Engineer: A helix glutamate, surrounded by antibody tyrosines, marks this site on a dienelactone hydrolase domain-containing protein from Verrucomicrobiota.

The target is: MDLTRIYLTGNSMGGYGSWLWGGNSPEHFAAIAPIVGGIGAGGPKAVTKDLDKWAKNLAKVPVYAFAGAKDKVVPAERSERMVSAIRKAGGKLARIKIYPNEGHGAKRLVISSAEYYEWMFSQKRK

The starting antibody Fv is: VH: QITLKESGPTLVKPTQTLTLTCTFSGFSLSESGTGVSWIRQPPGKALEWLASILYYGDKYNNPSLKSRLTVTKDTSKNQVVLTMTNMDPVDTATYYCARINYTTLDNYWLDVWGQGTLVTVSS VL: DIQMTQSPSSLSTSVGDRVTITCRASQGISNFLAWYQQKPGKAPKLLIYAANTLHSGVASRFSGSGSGTDFTFTISSLQPEDVATYFCQQSLLGLPTFGQGTKLEIK

Predicted starting complex, target first:
């Protein structure tokens, strides 16, 4: 196993898990790619009290988030808020893509895209 | 049928605070991927971005002016308000609000602009 | 902050001519660039976004190209109504800056 090429990604609850694990322990990962993930415990629309802490930690690792503009389960603004906070904490490499016509099912476009895999596999932990 | 209109004082004295309101229709700041920017243009000069507010409330201020600028929104009234403190004659410009459209936080464009309002700052 | 430098600052040419305006960014901005047209006394009008995507309702004689630091705006055949000032705008990190403008006139 190449420890410099471990990637964290997931959809919906796995997207939340990607934010949570990366927000607490980013040092294990070459890149983090949450897909339609919430940013708090207690439901898909919850917002953590630890947002600033997660942002400082996630500023240390490449992040590419994916959201659907029409997502009624996990609003796109959750990923937008997290990425914005990461950038303000110094993580200038943090990115987001918002699919204007997609809802909570945006994963099907993400996981079928060359862009997602090309970005992720280009990352290497220092 | 998307429109934006700037309103507020057209004459301000040095040191006073300028407050401008952008009132818009045909879209809502409850919609994902939208926002409003404030831009100014001194007579015969280049456009200068001032501040932006996104639909979920996130804000960006021009770093060279950020201590002077406050931007807020009232989604129910379709309004965005810019406040700029300590006005000076060099701040004389036409002030515009414009709709932001975006699909990433790095890639946005101003697809509809208000007509602009000239604000003169004179002693 | 990212400086946008336009060339030329002004241009005078004939109806039917091809017009080329360039913008250079002080650092890489991917394709995060828009072009605007501004006629005297009017607000800017969006022509092109994402470096090369024509905004809805904009005439096909307008085009854009480039990525990274070097961008080009082209009018394939100048029309009388194209007399205006043209601006580029980058948006990296949500902190837009504009070029100083290129004033286009008819000879």
């Amino acid at each position: 196993m190449d420890l410099t090429r471990i990637y964290l990604t997931g959809n919906s609850m796995g997207g939340y898990g990607s934010w949570l694990w990366g927000g607490n322990s980013p040092e294990h990962f070459a890149a983090i790619a949450p897909i339609v993930g919430g940013i708090g415990a207690g439901g898909p629309k919850a917002v953590t009290k630890d947002l600033d802490k997660w942002a400082k930690n996630l500023a240390k690792v490449p992040v590419y988030a994916f959201a659907g503009a029409k997502d009624k389960v996990v609003p796109a603004e959750r990923s937008e808020r997290m990425v914005s906070a990461i950038r303000k904490a110094g993580g200038k490499l943090a990115r987001i893509k918002i699919y204007p016509n997609e809802g909570h099912g945006a994963k099907r476009l993400v996981i079928s895209s060359a862009e997602y895999y090309e970005w992720m596999f280009s990352q290497k932990r220092k | 049928q998307i429109t934006l209109k700037e309103s507020g004082p057209t004459l301000v004295k040095p040191t006073q605070t300028l407050t401008l309101t952008c009132t818009f229709s045909g879209f809502s700041l409850s919609e994902s991927g939208t926002g409003v920017s404030w831009i100014r243009q001194p007579p015969g000069k280049a456009l200068e971005w001032l501040a932006s507010i996104l639909y979920y409330g996130d804000k960006y201020n021009n770093p060279s002016l950020k201590s002077r600028l406050t931007v807020t929104k009232d989604t129910s009234k379709n309004q965005v308000v810019l406040t700029m403190t300590n006005m000076d004659p060099v701040d004389t410009a036409t002030y515009y609000c414009a709709r932001i459209n975006y699909t990433t936080l790095d890639n946005y464009w101003l697809d509809v602009w208000g007509q602009g309002t000239l604000v003169t700052v004179s002693s | 902050d990212i400086q946008m430098t336009q060339s030329p600052s002004s241009l005078s040419t004939s109806v039917g001519d091809r017009v080329t305006i360039t913008c250079r960014a002080s650092q890489g901005i991917s394709n995060f660039l828009a072009w605007y047209q501004q006629k005297p006394g009017k607000a800017p009008k969006l022509l092109i976004y994402a470096a090369n995507t024509l905004h809805s309702g904009v005439a096909s004689r307008f085009s854009g190209s480039g990525s990274g630091t070097d961008f080009t705006f082209t009018i394939s055949s100048l029309q009388p109504e194209d007399v205006a000032t043209y601006f580029c705008q980058q948006s990296l990190l949500g902190l837009p800056t504009f070029g100083q403008g290129t004033k286009l006139e008819i000879k």

Analyst: Every structure and binding outcome here is computed rather than measured. Numbering is sequential along each chain, and binder residues carry VH or VL. That glutamate, target E80, meets VH Y55, Y56 and Y102. Nearby, VH L105 lies against target V83, S84 and I96, and VH D106 pairs with target R87.

Engineer: The start is our reference until a variant beats it. Does VH K59E with VH Y102G sacrifice binding strength?

Analyst: Yes, predicted strength falls. VH Y102 hydrogen-bonds to target E80 and rests against E80 and I98, while VH K59 only grazes target K88. The variant has no reliable pose. Losing the ring is a plausible cause, but the charge reversal may contribute.

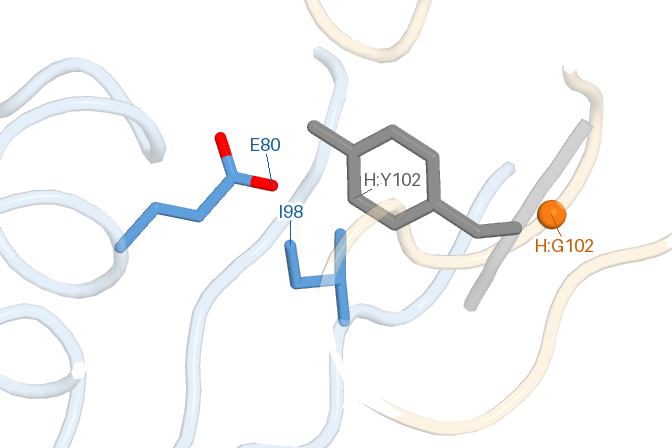
VH Y102G beside target E80 and I98, with the old side chain gray, the new residue orange and the target blue. Dashes in these pictures mark polar contacts in a single prediction; only those that persist from model to model count as bonds in the text.

Engineer: Would VH S32I with VH Y102H strengthen the grip?

Analyst: No, the modelled grip weakens, and the pose is uncertain. In the reference, VH S32 contacts target A69. Isoleucine adds bulk there, and histidine may not reach target E80 as tyrosine does.

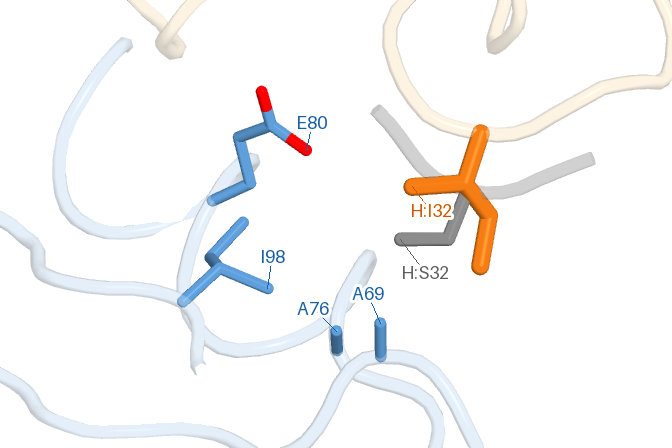
VH S32I near target A69, A76, E80 and I98.

Engineer: Could VH T104S weaken the interaction?

Analyst: Unlikely; it is predicted to strengthen it greatly, and becomes the reference. Threonine presses against target I96, whereas serine only brushes I96 and I98. VH Y60 loses its hydrogen bond to target S84, and VL L93 eases off target R87. Removing a methyl may let the loop settle against the strand, though the contacts alone don't explain the gain.

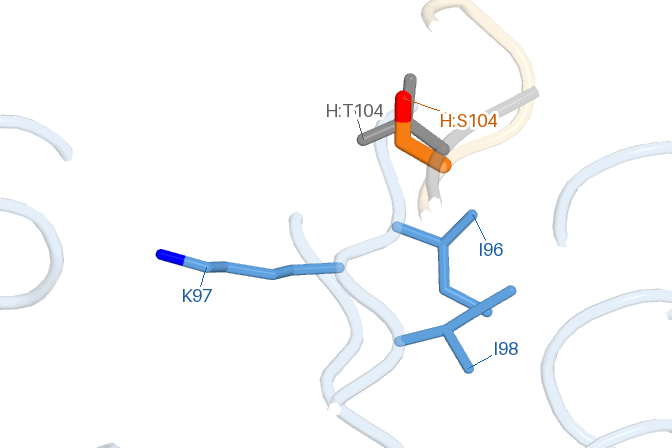
VH T104S beside target I96, K97 and I98.

Engineer: Say whether VH D106N with VL L93V raises binding.

Analyst: It doesn't; computed binding drops sharply, leaving no dependable pose. VH D106 forms a salt bridge with target R87, which neutral asparagine cannot make. VL L93 only skims target R87 and K92, so the lost charge is the likelier cause, although this trial doesn't isolate it.

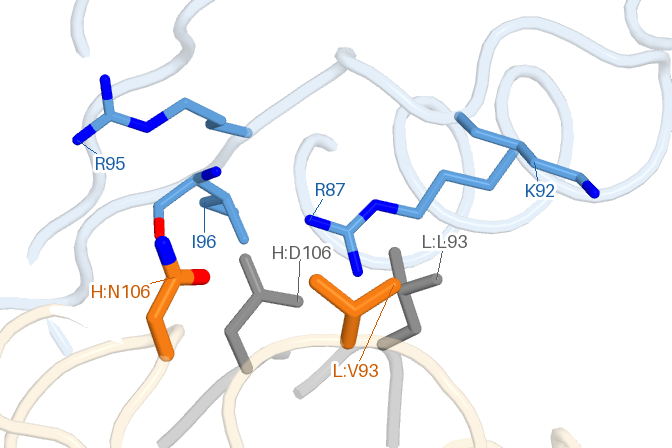
VH D106N and VL L93V, laid onto the reference pose near target R87 and K92.

Engineer: Does the variant with VH Y56F and VH D58A bind more tightly than the reference?

Analyst: Yes, it is predicted to, and both swaps carry forward. Phenylalanine keeps the ring's contacts with target E77, E80 and R81 and adds S84. Alanine gives up a hydrogen bond to target S84 and a salt bridge with K88. VH L105 trades its contact with target S84 for a backbone hydrogen bond to R87. The helix may seat better against this less polar pair.

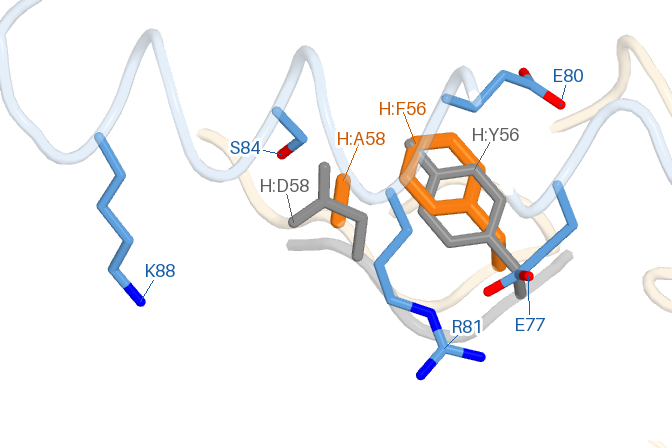
VH Y56F and VH D58A with target E77, E80, R81, S84 and K88.

Engineer: Does VH S32R with VH F56V cost binding strength?

Analyst: Yes, the predicted cost is large, and the variant cannot be placed reliably. Valine is probably too short to cover the helix from target E77 to S84 as the ring does, and arginine may crowd target A69.

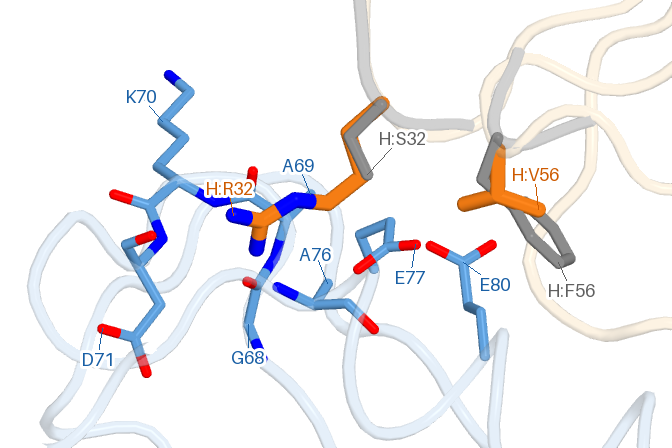
VH F56V and VH S32R, laid onto the reference pose near target A69, E77 and E80.

Engineer: Would VL L93F tighten the hold?

Analyst: No, predicted binding stays roughly where it is, so the reference stands. Like leucine, phenylalanine just grazes target R87 and K92. VH S32 loosens from target A69, and VH Y55 loses its hydrogen bond to the target E77 backbone, at no evident net cost.

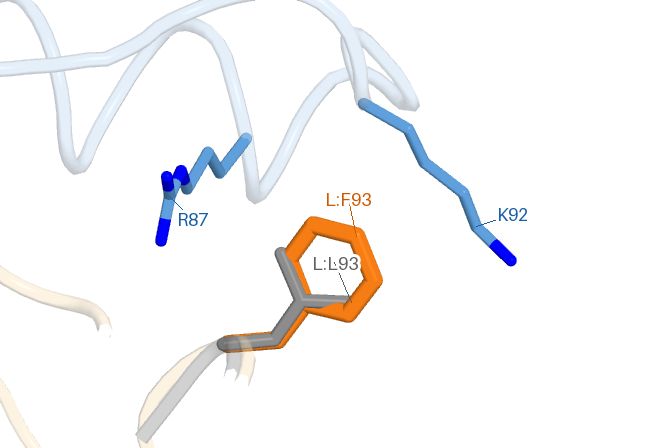
VL L93F beside target R87 and K92.

Engineer: Could VH Y102H with VH D106Q weaken the interaction?

Analyst: Yes, it is expected to weaken it severely, and no trustworthy pose emerges. Glutamine cannot keep the salt bridge to target R87, and histidine may miss tyrosine's contacts with target E80 and I98. Either could be responsible.

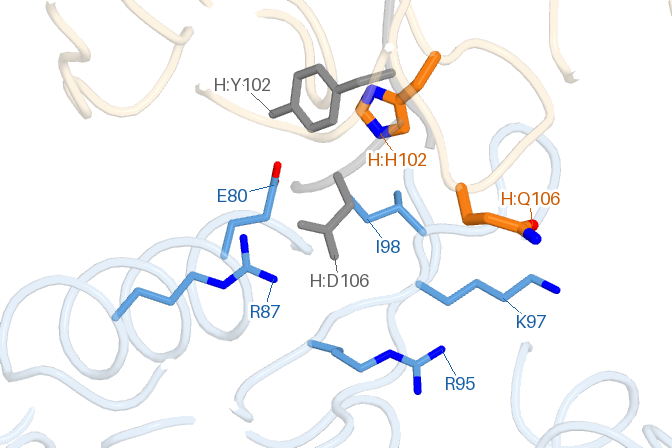
VH D106Q and VH Y102H, laid onto the reference pose near target E80, R87 and I98.

Engineer: Say whether VH Y108L raises binding.

Analyst: It does in the prediction, making this the reference. Neither side chain keeps any steady contact with the target, so the interface offers no explanation. An effect on the shape of CDR-H3 is one possibility.

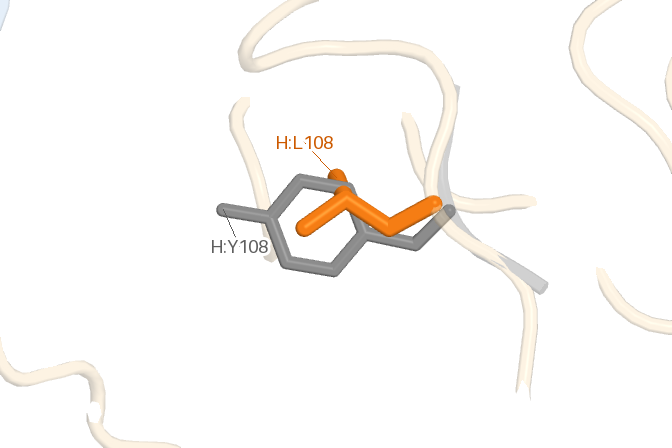
VH Y108L, with no target residue close enough to draw.

Engineer: Does the VL L93W variant bind more tightly than the reference?

Analyst: No, computed binding is essentially unchanged, and leucine stays. Tryptophan sits more fully against target R87 and K92, but VH L105 loses its backbone hydrogen bond to R87. The two effects may cancel.

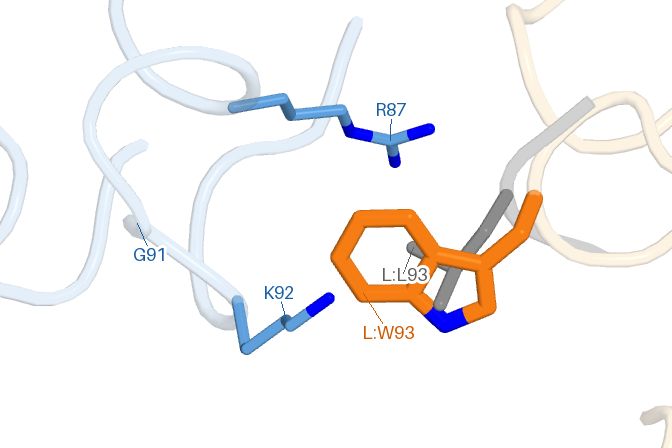
VL L93W with target R87, G91 and K92.

Engineer: Does VH F56Y with VH L105I sacrifice strength?

Analyst: Yes, predicted strength falls steeply, with no settled pose. VH L105 fits against target V83 and I96, where isoleucine's earlier branching may sit badly. Tyrosine at VH 56 lies along the helix in earlier references, which casts suspicion on isoleucine, though those designs also have VH D58.

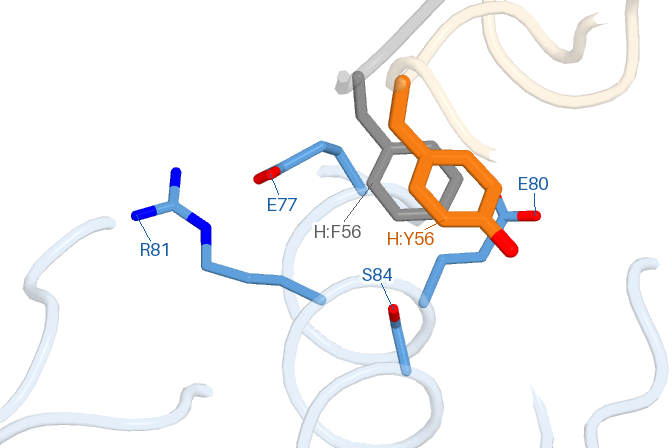
VH F56Y against target E77, E80, R81 and S84.

Engineer: Would VH G33I with VH Y55R strengthen the grip?

Analyst: No, the modelled grip is far weaker. Isoleucine reaches target A69 and I98, which glycine does not. Arginine still touches target E77, but replaces tyrosine's packing and hydrogen bond at E80 with a salt bridge. Charge pairing may be a poor substitute for the ring, or the loop may need glycine's flexibility.

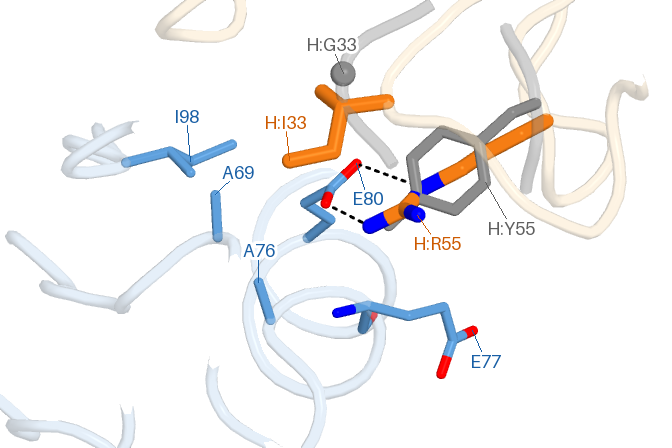
VH Y55R and VH G33I with target A69, E77, E80 and I98.

Engineer: Could VH S32H with VH F56D weaken the interaction?

Analyst: Yes, by a large predicted margin, and the variant's placement is unclear. Aspartate removes the ring and puts negative charge near target E77 and E80, which probably repel it. Histidine also adds bulk where serine lightly meets target A69, A76 and E80.

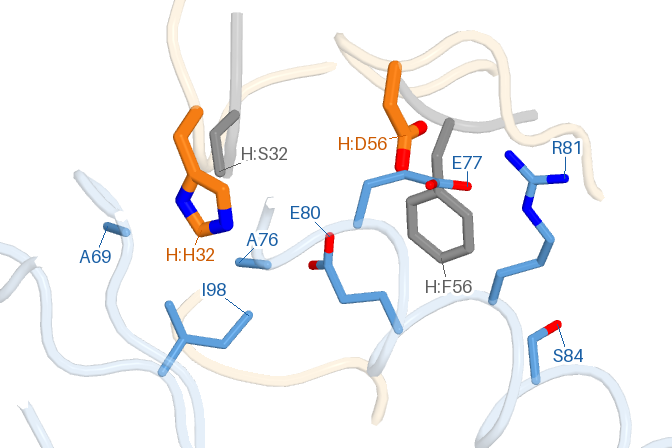
VH F56D and VH S32H with target A69, E77, E80 and R81.

Engineer: Say whether VH S32V with VL L93Y raises binding.

Analyst: It doesn't; predicted binding is flat, and neither swap is kept. Valine rests more firmly on target A69 than serine does, while tyrosine only skims target R87, K92 and the target's own L93. VH L105 loses its backbone hydrogen bond to target R87, perhaps offsetting any gain.

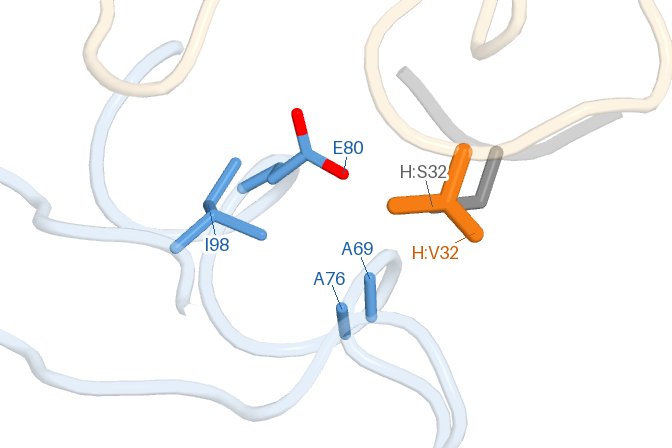
VH S32V near target A69, A76, E80 and I98.

Engineer: Does the variant with VH N101R and VL P96L bind more tightly than the reference?

Analyst: Yes, modelled binding is tighter, and it becomes the reference. Neither position holds a lasting target contact before or after. The benefit may come through loop shape or VH and VL pairing, and cannot be assigned to one swap.

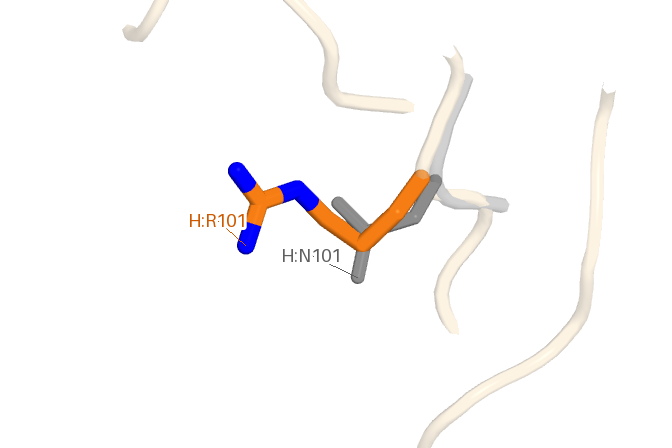
VH N101R, with no target residue near enough to show.

Engineer: Does VH Y55E with VH L105Y give up binding strength?

Analyst: Yes, the predicted loss is large, with no credible pose. VH Y55 hydrogen-bonds to target E80 and the E77 backbone, so glutamate there would face like charges. Tyrosine may also be too large for leucine's place against target V83 and I96.

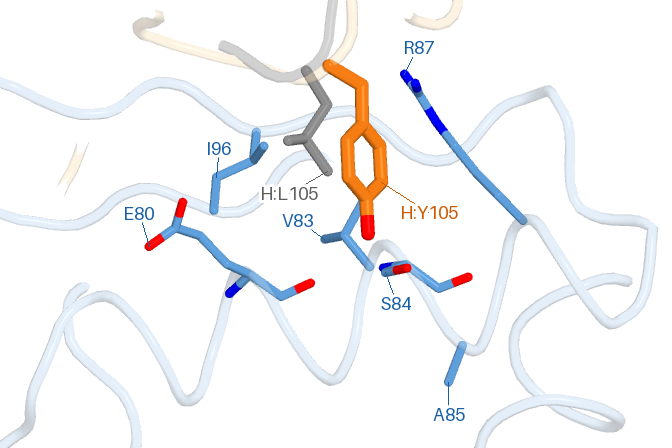
VH L105Y, laid onto the reference pose near target V83, S84, R87 and I96.

Engineer: Which design is best overall?

Analyst: The one carrying VH Y56F, D58A, N101R, T104S and Y108L with VL P96L. Its predicted binding is far better than the start's, and its interface is modelled with confidence.

Its sequence is: VH: QITLKESGPTLVKPTQTLTLTCTFSGFSLSESGTGVSWIRQPPGKALEWLASILYFGAKYNNPSLKSRLTVTKDTSKNQVVLTMTNMDPVDTATYYCARIRYTSLDNLWLDVWGQGTLVTVSS VL: DIQMTQSPSSLSTSVGDRVTITCRASQGISNFLAWYQQKPGKAPKLLIYAANTLHSGVASRFSGSGSGTDFTFTISSLQPEDVATYFCQQSLLGLLTFGQGTKLEIK

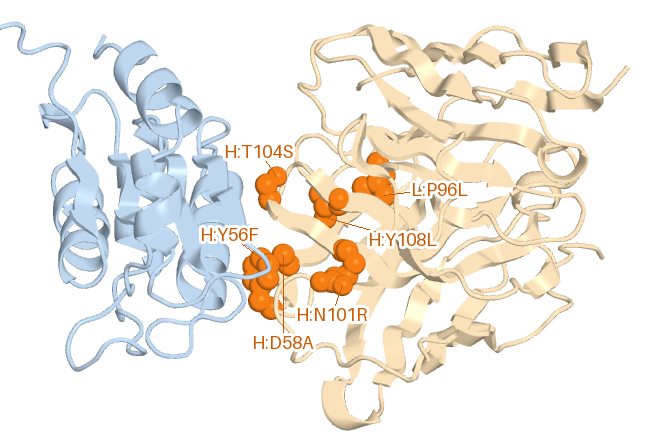
The final complex, with the target pale blue, the binder pale orange and side chains that differ from the start as orange spheres.

Engineer: What does this target want from a binder?

Analyst: The predictions favor aromatic rings around target E80: hydrogen-bonding tyrosines at VH 55 and 102, and phenylalanine along the helix at VH 56, accompanied by alanine at VH 58. They favor leucine at VH 105 against target V83 and I96, and aspartate at VH 106 opposite target R87. These preferences are inferred from paired swaps. VH T103 pairs backbone to backbone with target I98, and single swaps support serine at VH 104 and, away from the target, leucine at VH 108.

Larger rings at VL 93 bring no predicted gain. The changes to avoid are those seen in variants with weaker predicted binding: replacing the rings around target E80 with smaller or charged side chains, reshaping VH L105, and neutralizing VH D106.